# Refining a helical minibinder against a MoaD/ThiS family protein

Target, a MoaD/ThiS family protein from a Thermoprotei archaeon: MIVNDSSMRLYVRFYARIKEEMGREAVNLNVKGSAMNIIDLLRILSKDKKMRKGTLIDYYLQGKLLIAVNEEIIRRNEEGKLILKDGDIIDIMPLPSGG

Starting minibinder, 94 residues: SLSEEEREREVAEEAEAFAELLKELAPDISPYDVEKWVRVFRIVAREVRREGWTKEQQREALVYVLENVEEYIGEEVQEAMLDAVEELLGIDLQ

This is the structural model for those sequences.
């Protein structure tokens, strides 16, 4: 089956404390639009009201997340440059208390 | 780069070795948990091969990734797994 519009399927997985706060282990998204980066994804996910201590994007901005796309960790200077593709798998993990 | 295919082959081989070792260390582990741990291992294996990171940065990311699945496998098995990861990848997680 071929999708006729510019949607893409993203597979997002949450680990440890992030999984607990999201209230789910994973989410499958169908997103409309041409270009989307990690920041855009985090904003979409942050509209979920289940987190107890803020939003996923807030955790990211505070340096509290480790994010991998297709099993490669995204460096801080790369997240605005990486454009997500159909079928991408995103793993979202907490970072240790960094100091 | 021109070596990306070779890196992916090496990561895949290391991940297969890790999966077999994990099944030896935790014979009651579910296939779902094996797949999860193998996924975490591949993330670790790729990270140790990336340029631009100090050994300390690599260690911090790797230890934290490995700790994110700790609650599913038990402390004794986790210690053995960290030792195995150190040996397979040639790193020091302390």
């Amino acid at each position: 089956m071929i999708v006729n519009d510019s949607s893409m399927r993203l597979y997002v997985r949450f680990y440890a404390r992030i999984k607990e706060e999201m209230g789910r282990e994973a989410v499958n998204l169908n997103v409309k639009g041409s270009a989307m980066n990690i920041i855009d994804l985090l904003r979409i996910l942050s509209k979920d009201k289940k987190m107890r201590k803020g939003t996923l994007i807030d955790y990211y901005l505070q340096g509290k997340l480790l994010i991998a796309v297709n099993e490669e960790i995204i460096r801080r200077n790369e997240e605005g440059k990486l454009i997500l593709k159909d079928g991408d798998i995103i793993d979202i993990m907490p970072l240790p208390s960094g100091g | 780069s021109l070596s990306e295919e070779e890196r992916e082959r090496e990561v895949a081989e290391e991940a297969e070795a890790f999966a077999e070792l994990l099944k030896e260390l935790a014979p009651d582990i579910s296939p779902y948990d094996v797949e999860k741990w193998v996924r975490v291992f591949r993330i670790v294996a790729r990270e140790v091969r990336r340029e631009g990171w100090t050994k300390e940065q690599q260690r911090e990311a790797l230890v934290y990734v490995l700790e994110n699945v700790e609650e599913y496998i038990g402390e004794e098995v986790q210690e053995a797994m960290l030792d195995a990861v150190e040996e397979l990848l040639g790193i020091d997680l302390q």

The site on the target combined strand residues (Arg13, Tyr15, Leu66, Ala68, Asp91, Met93, Pro94) with nearby loop and helix residues. Greasy patches lay beside charges of both signs: Arg17, Lys19 and Arg75 against Glu25, Glu71 and Glu72. Most of the starting binder's contacts came from its helix 2. Ile43 sat on target Ala68 and Ile73, Arg42 and Arg46 paired with target Glu71, and Tyr32 hydrogen-bonded to target Glu25. Helix 3 added Tyr64, near target Pro94 to Pro96, and Asn68, against target Ala16.

Every structure here was modelled, and every shift in binding was a computed estimate, not a laboratory result. Each variant was compared with the parent, meaning the best design so far, and replaced it only if predicted to bind better. Both chains have a Glu71 and a Glu72, so the chain is always stated.

## 1. p.Ile43Leu + p.Glu51Ser

This variant was predicted to bind worse than the parent, which stayed in place. In the parent, binder Ile43 lay against target Ala68, Glu71 and Ile73, while binder Glu51 only grazed target Arg75. The variant gave no reliable pose, so there were no new contacts to compare. Serine did remove a negative charge near an arginine, which may have mattered, but the two changes were not separated.

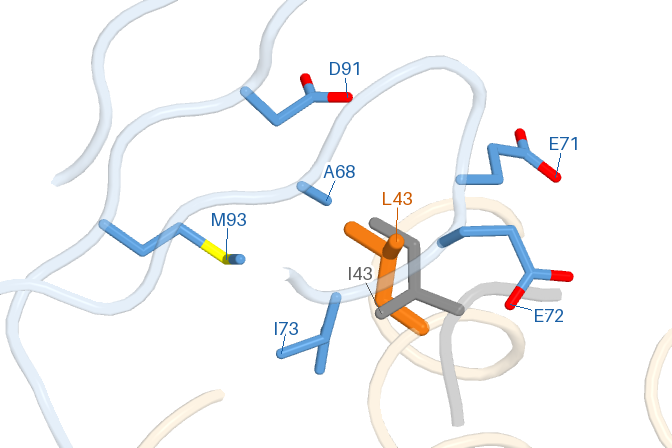
Close-up of p.Ile43Leu with target Ala68, Glu71, Glu72, Ile73, Asp91 and Met93; the old side chain is gray, the new one orange and the target's residues blue. Throughout, dashed lines are the polar contacts of just the one model drawn; the text follows the consensus of the predictions, so the two can differ.

## 2. p.Asn68Leu + p.Tyr72Glu

The pair was computed to be favorable, and this variant became the parent. On helix 3, binder Asn68 had touched target Ala16; Leu68 settled on target Met93 and Pro94 instead. A nonpolar side chain probably suited that greasy patch better than a polar one. Binder residue 72 had no lasting target contact before or after its change, though its share in the gain was not tested separately.

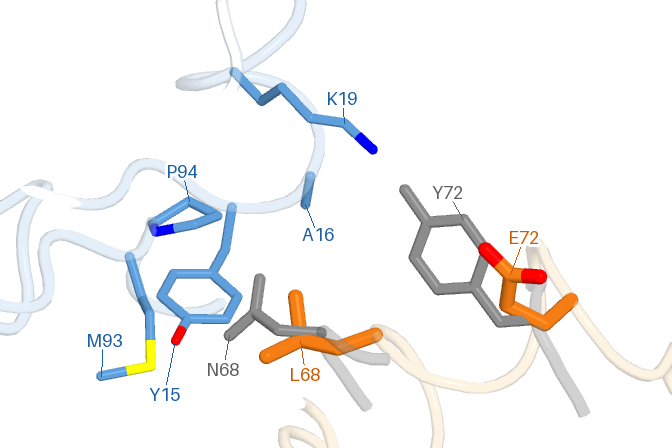
Close-up of p.Asn68Leu and p.Tyr72Glu with target Tyr15, Ala16, Lys19, Met93 and Pro94.

## 3. p.Arg7Ile + p.Val63Arg

By the score this variant was superior, and it became the new parent. Neither binder residue 7, on helix 1, nor residue 63, on helix 3, touched the target in either version. Elsewhere, binder Glu72 gained contact with target Ala16, while binder Arg50 lost a hydrogen bond to the backbone of target Ile73 and moved out of the neighborhood of target Arg75. These mixed shifts do not clearly explain the gain.

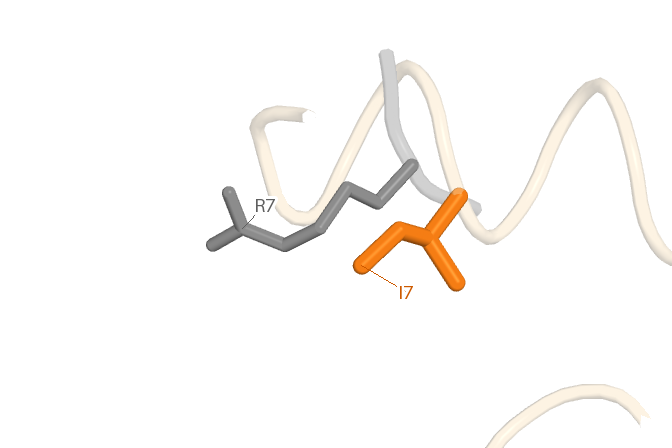
Close-up of p.Arg7Ile, with no target residue close enough to be drawn.

## 4. p.Arg42Leu + p.Leu68Pro

The modelled interaction became far weaker, so the parent was kept. Binder Arg42 had formed a salt bridge with target Glu71, and binder Leu68 had rested on target Met93 and Pro94. No dependable pose came out for the variant. Leucine cannot replace arginine's charge, and proline tends to disrupt a helix, so either change could have done the harm.

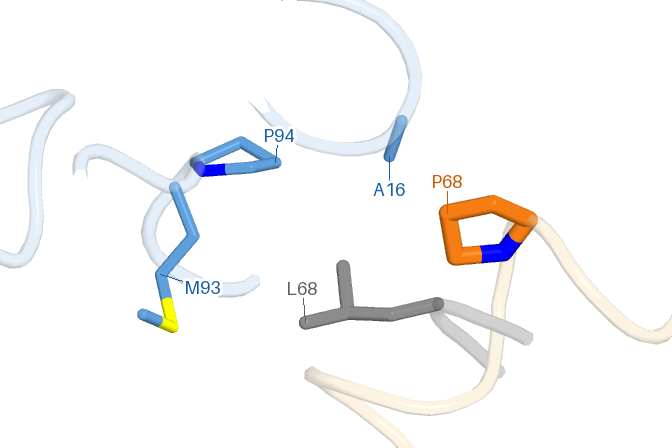
Close-up of p.Leu68Pro, with the variant laid onto the earlier design's pose and target Ala16, Met93 and Pro94 drawn.

## 5. p.Tyr32His

This single change was predicted to bind better, and the variant became the parent. At the start of helix 2, binder Tyr32 had been lying against target Glu25. His32 kept that contact and added a hydrogen bond to the same glutamate. A smaller polar ring, able to carry positive charge, plausibly suited an acidic neighbor. Binder Ile43 also gained target Met93, while binder Glu72 lost its packing against target Lys19.

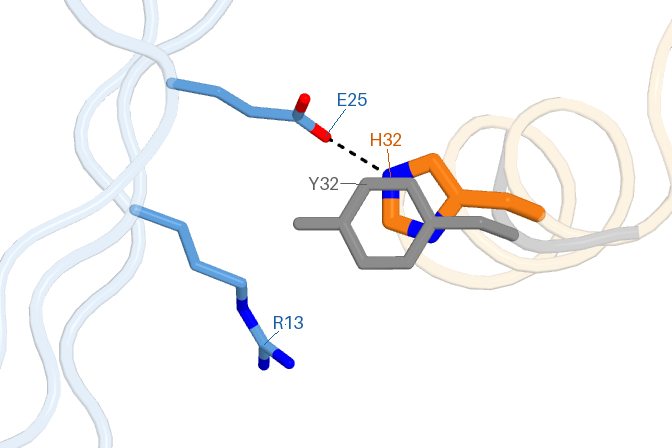
Close-up of p.Tyr32His with target Arg13 and Glu25.

## 6. p.Glu71Gln + p.Glu72Leu

Together these changes were computed to be strongly unfavorable, and the parent stayed. On helix 3, binder Glu71 had touched target Ala16 and paired with target Arg17; Gln71 instead hydrogen-bonded to target Lys19. Binder Glu72 had held Lys19 in a salt bridge and hydrogen-bonded to the backbone of Ala16, whereas Leu72 held nothing steadily. Losing two negative charges beside two basic target residues probably cost the most, though the share of each change is unknown.

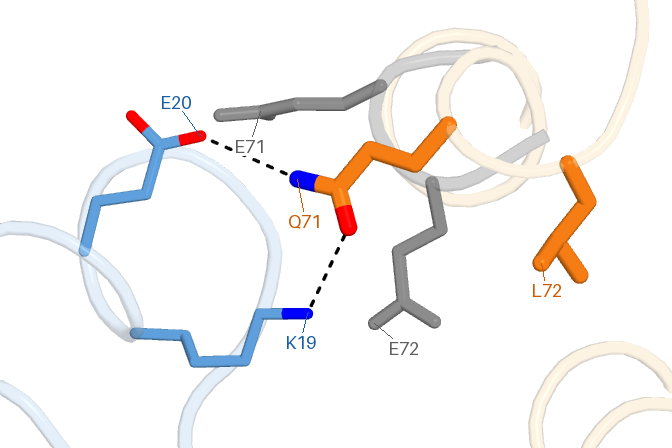
Close-up of p.Glu71Gln and p.Glu72Leu, with the old binder laid onto the new pose and target Lys19 and Glu20 drawn.

## 7. p.Trp37Ala + p.Arg50Lys

By the score this variant was far inferior, and the parent was retained. Binder Trp37 had covered target Tyr15, a contact Ala37 did not make. Binder Arg50 had paired with target Glu72, but Lys50 ended up near target Arg75, like charge facing like. The whole pose shifted: binder Trp53 and Arg39 found new contacts, while His32 lost target Glu25. Removing the large aromatic may have loosened the fit, but the pair leaves this open.

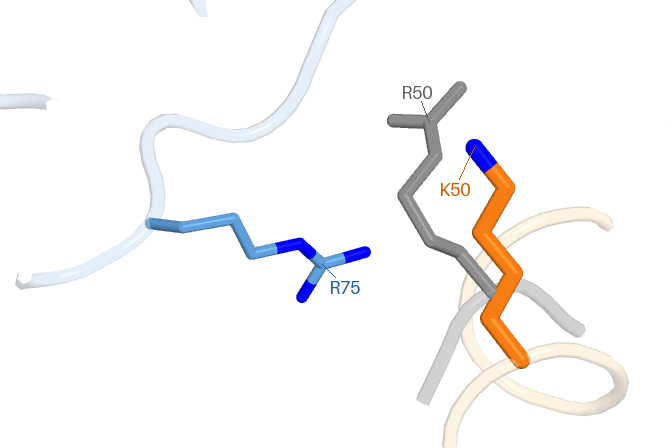
Close-up of p.Arg50Lys, with the old binder laid onto the new pose and target Arg75 drawn.

## 8. p.Lys36Ser

This lone change was predicted to bind much worse, leaving the parent unchanged. In the middle of the site, binder Lys36 had lain along target Tyr15 despite sitting near the like-charged target Lys19. Ser36 hardly reached the tyrosine, and binder Glu72 lost its contacts with target Ala16. The longer side chain was apparently worth more than relief from the nearby positive charge.

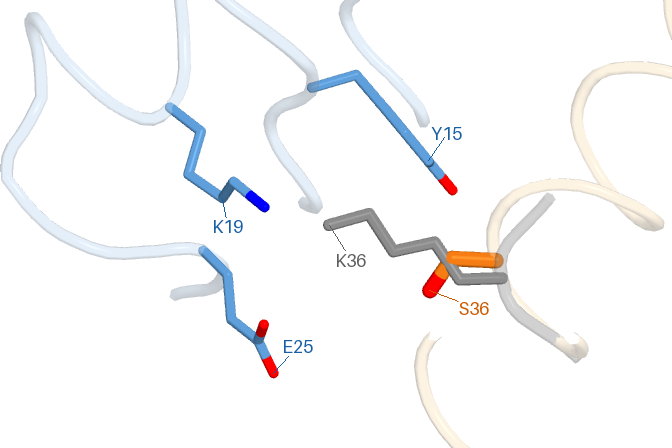
Close-up of p.Lys36Ser with target Tyr15, Lys19 and Glu25.

## 9. p.Glu47Val + p.Glu71Asp

The modelled interaction was much weaker here, and the parent held. Binder Glu47 had touched target Ile73 and paired with target Arg75; Val47 kept only a trace of the first contact. Binder Asp71 lost target Arg17 and lay near target Glu20, another acid. Valine has no charge to offer Arg75, and aspartate is shorter than glutamate, so both changes are suspects. New salt bridges from binder Arg39 to target Glu71 and Asp91 did not make up the difference.

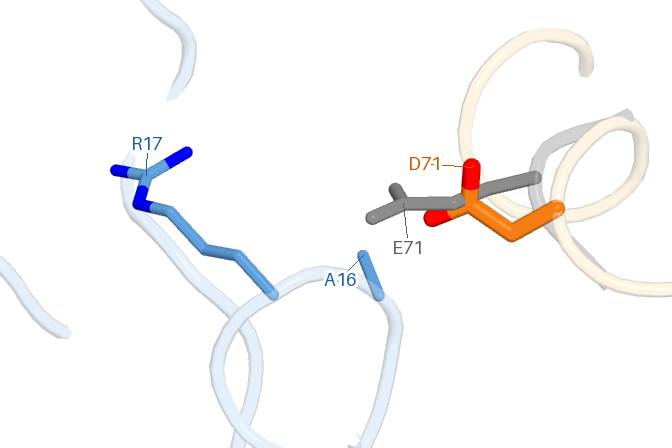
Close-up of p.Glu71Asp, with the old binder laid onto the new pose and target Ala16 and Arg17 drawn.

## 10. p.Trp37Tyr + p.Leu68Phe

This variant was computed to be far less favorable than the parent, which was kept. Binder Phe68 actually touched more of the target than Leu68 had, adding Tyr15 and Ala16 to Met93 and Pro94. Tyr37, however, lost Trp37's contact with target Tyr15, and binder Glu71 and Glu72 lost their links to target Arg17 and Ala16. The bulkier Phe68 may have displaced those neighbors, but the pair does not settle it.

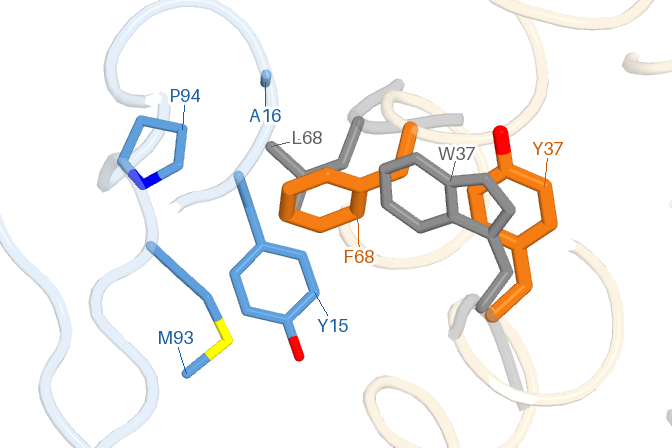
Close-up of p.Leu68Phe and p.Trp37Tyr with target Tyr15, Ala16, Met93 and Pro94.

## 11. p.Lys36Tyr + p.Arg50Asn

Binding was predicted to be much worse, and the parent remained. The parent's Lys36 lay on target Tyr15, and its Arg50 paired with target Glu72. With no trustworthy pose for the variant, the new contacts are unknown. Asparagine carries no charge to pair with Glu72, which is one possible reason for the loss.

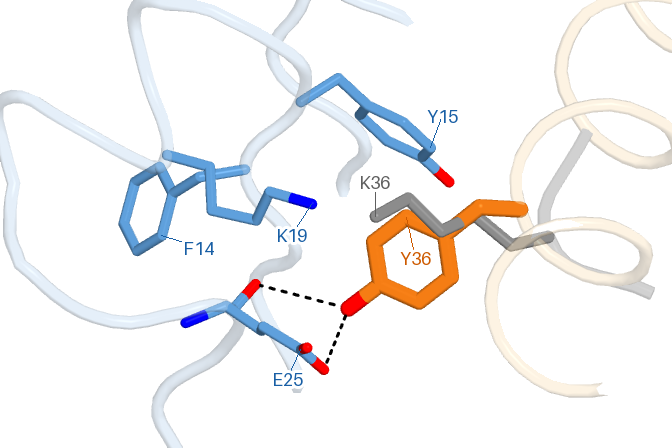
Close-up of p.Lys36Tyr with target Phe14, Tyr15, Lys19 and Glu25.

## 12. p.His32Glu + p.Gly52Ile

The score placed this variant far below the parent, so nothing was carried forward. Binder His32 had hydrogen-bonded to target Glu25; Glu32 made no lasting contact, plausibly because two acids repel. Binder residue 52, in a loop, touched nothing before or after. Losses spread further, including the salt bridge from binder Glu51 to target Arg75 and the contact between binder Leu68 and target Met93.

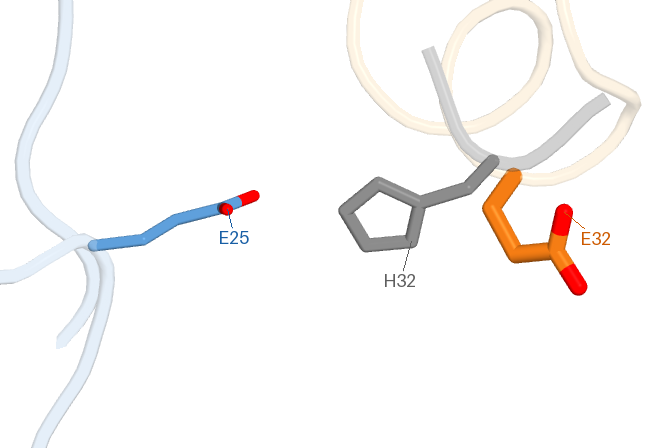
Close-up of p.His32Glu with target Glu25.

## 13. p.His32Phe + p.Glu71Arg

This pair was computed to be highly unfavorable, and the parent stayed. Binder Phe32 lost both contacts with target Glu25, to which its nonpolar ring could offer no hydrogen bond. Binder Arg71 lay against target Arg17, replacing a salt bridge with two like charges. Either loss could account for the result.

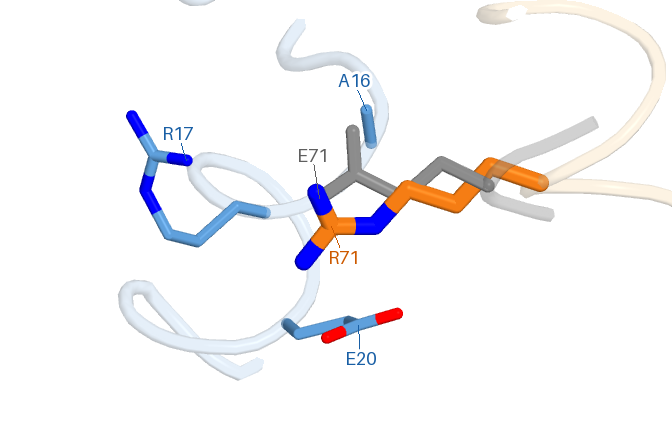
Close-up of p.Glu71Arg with target Ala16, Arg17 and Glu20.

## 14. p.Leu68Tyr + p.Glu71Arg

Again the modelled interaction weakened greatly, and the parent was kept. The pose shifted, and neither Tyr68 nor Arg71 kept a lasting hold on the target. Binder His32 also lost target Glu25. Reversing the charge at binder residue 71, opposite target Arg17, is a likely contributor, with the part played by tyrosine unresolved.

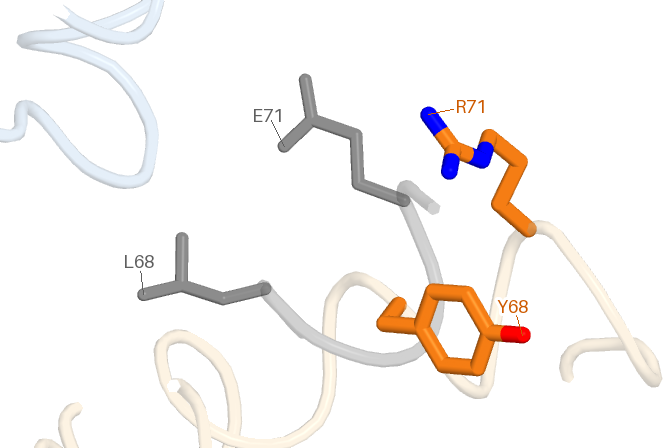
Close-up of p.Glu71Arg and p.Leu68Tyr, with the old binder laid onto the new pose and no target residue close enough to be drawn.

## 15. p.Leu82Phe

This change was computed to be neutral, and the parent was not replaced. Binder residue 82, on helix 4, had no steady target contact as leucine or as phenylalanine, which fits the lack of effect.

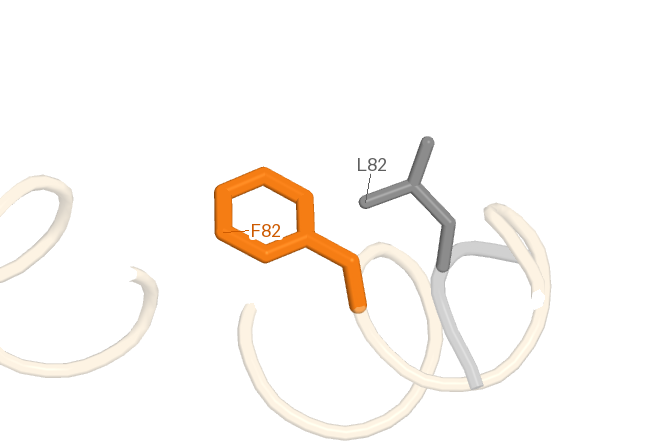
Close-up of p.Leu82Phe, with the old binder laid onto the new pose and no target residue close enough to be drawn.

## 16. p.Val40Ile

The variant was predicted to bind worse, so the parent stood. Binder Ile40 touched the same target residues as Val40, Tyr15 and Met93. Around it, though, binder Ile43 and Leu68 lost Met93, and His32 lost its packing on target Glu25. The slightly larger side chain may have crowded its neighbors.

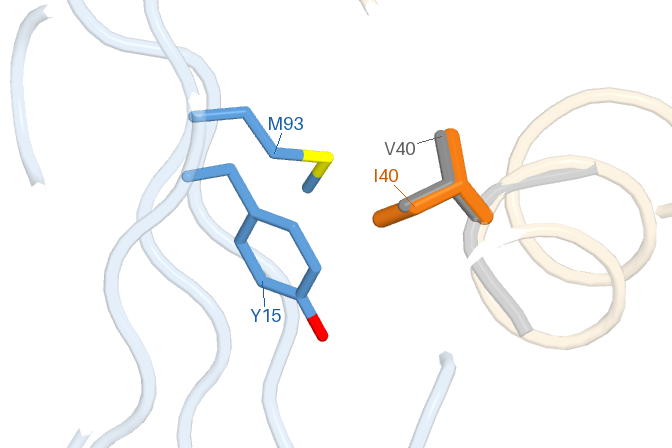
Close-up of p.Val40Ile with target Tyr15 and Met93.

## The final design

The best design was the variant from trial 5. It carried p.Arg7Ile, p.Tyr32His, p.Val63Arg, p.Asn68Leu and p.Tyr72Glu, and was predicted to bind far better than the starting binder.

Final minibinder: SLSEEEIEREVAEEAEAFAELLKELAPDISPHDVEKWVRVFRIVAREVRREGWTKEQQREALRYVLELVEEEIGEEVQEAMLDAVEELLGIDLQ

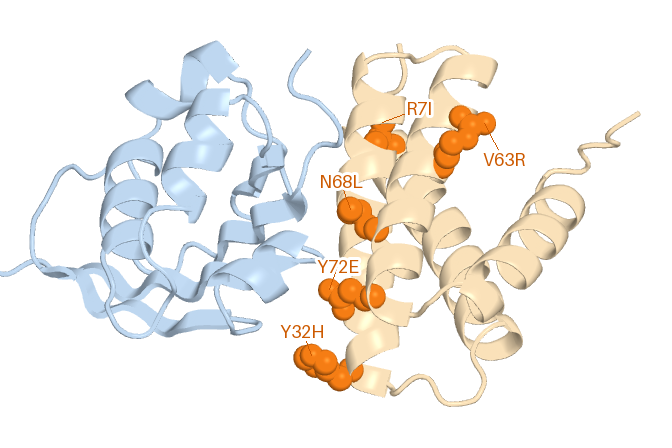
The whole final complex, target pale blue and binder pale orange, with the side chains that differ from the start as orange spheres.

## What this target wants from a binder

The predictions favored a greasy center ringed by matched charges. Around target Tyr15, Met93 and Pro94, they favored valine over isoleucine at binder residue 40 and leucine at residue 68. Tryptophan at 37 looked valuable, though its replacements were tested only alongside other changes. Lysine at 36 was clearly preferred to serine, so a nearby like charge need not rule out a long side chain.

At the edges, charge was the guide. Histidine at 32 was favored over tyrosine beside target Glu25, and glutamate or phenylalanine there appeared only in losing pairs. Glutamates at binder residues 71 and 72 faced target Arg17 and Lys19; every variant that replaced either one scored far worse, always with a second change present. Arginines at 42 and 50 faced target Glu71 and Glu72, and glutamate at 47 faced target Arg75, with the same caveat. Binder Arg39, Arg46 and Tyr64 also made contacts but were never varied.

The predictions advise against placing like charges at these edges, shortening side chains that reach a partner, or adding bulk to the packed center. More contacts alone did not guarantee a better score, and residues far from the target sometimes changed the result for reasons the contacts did not reveal.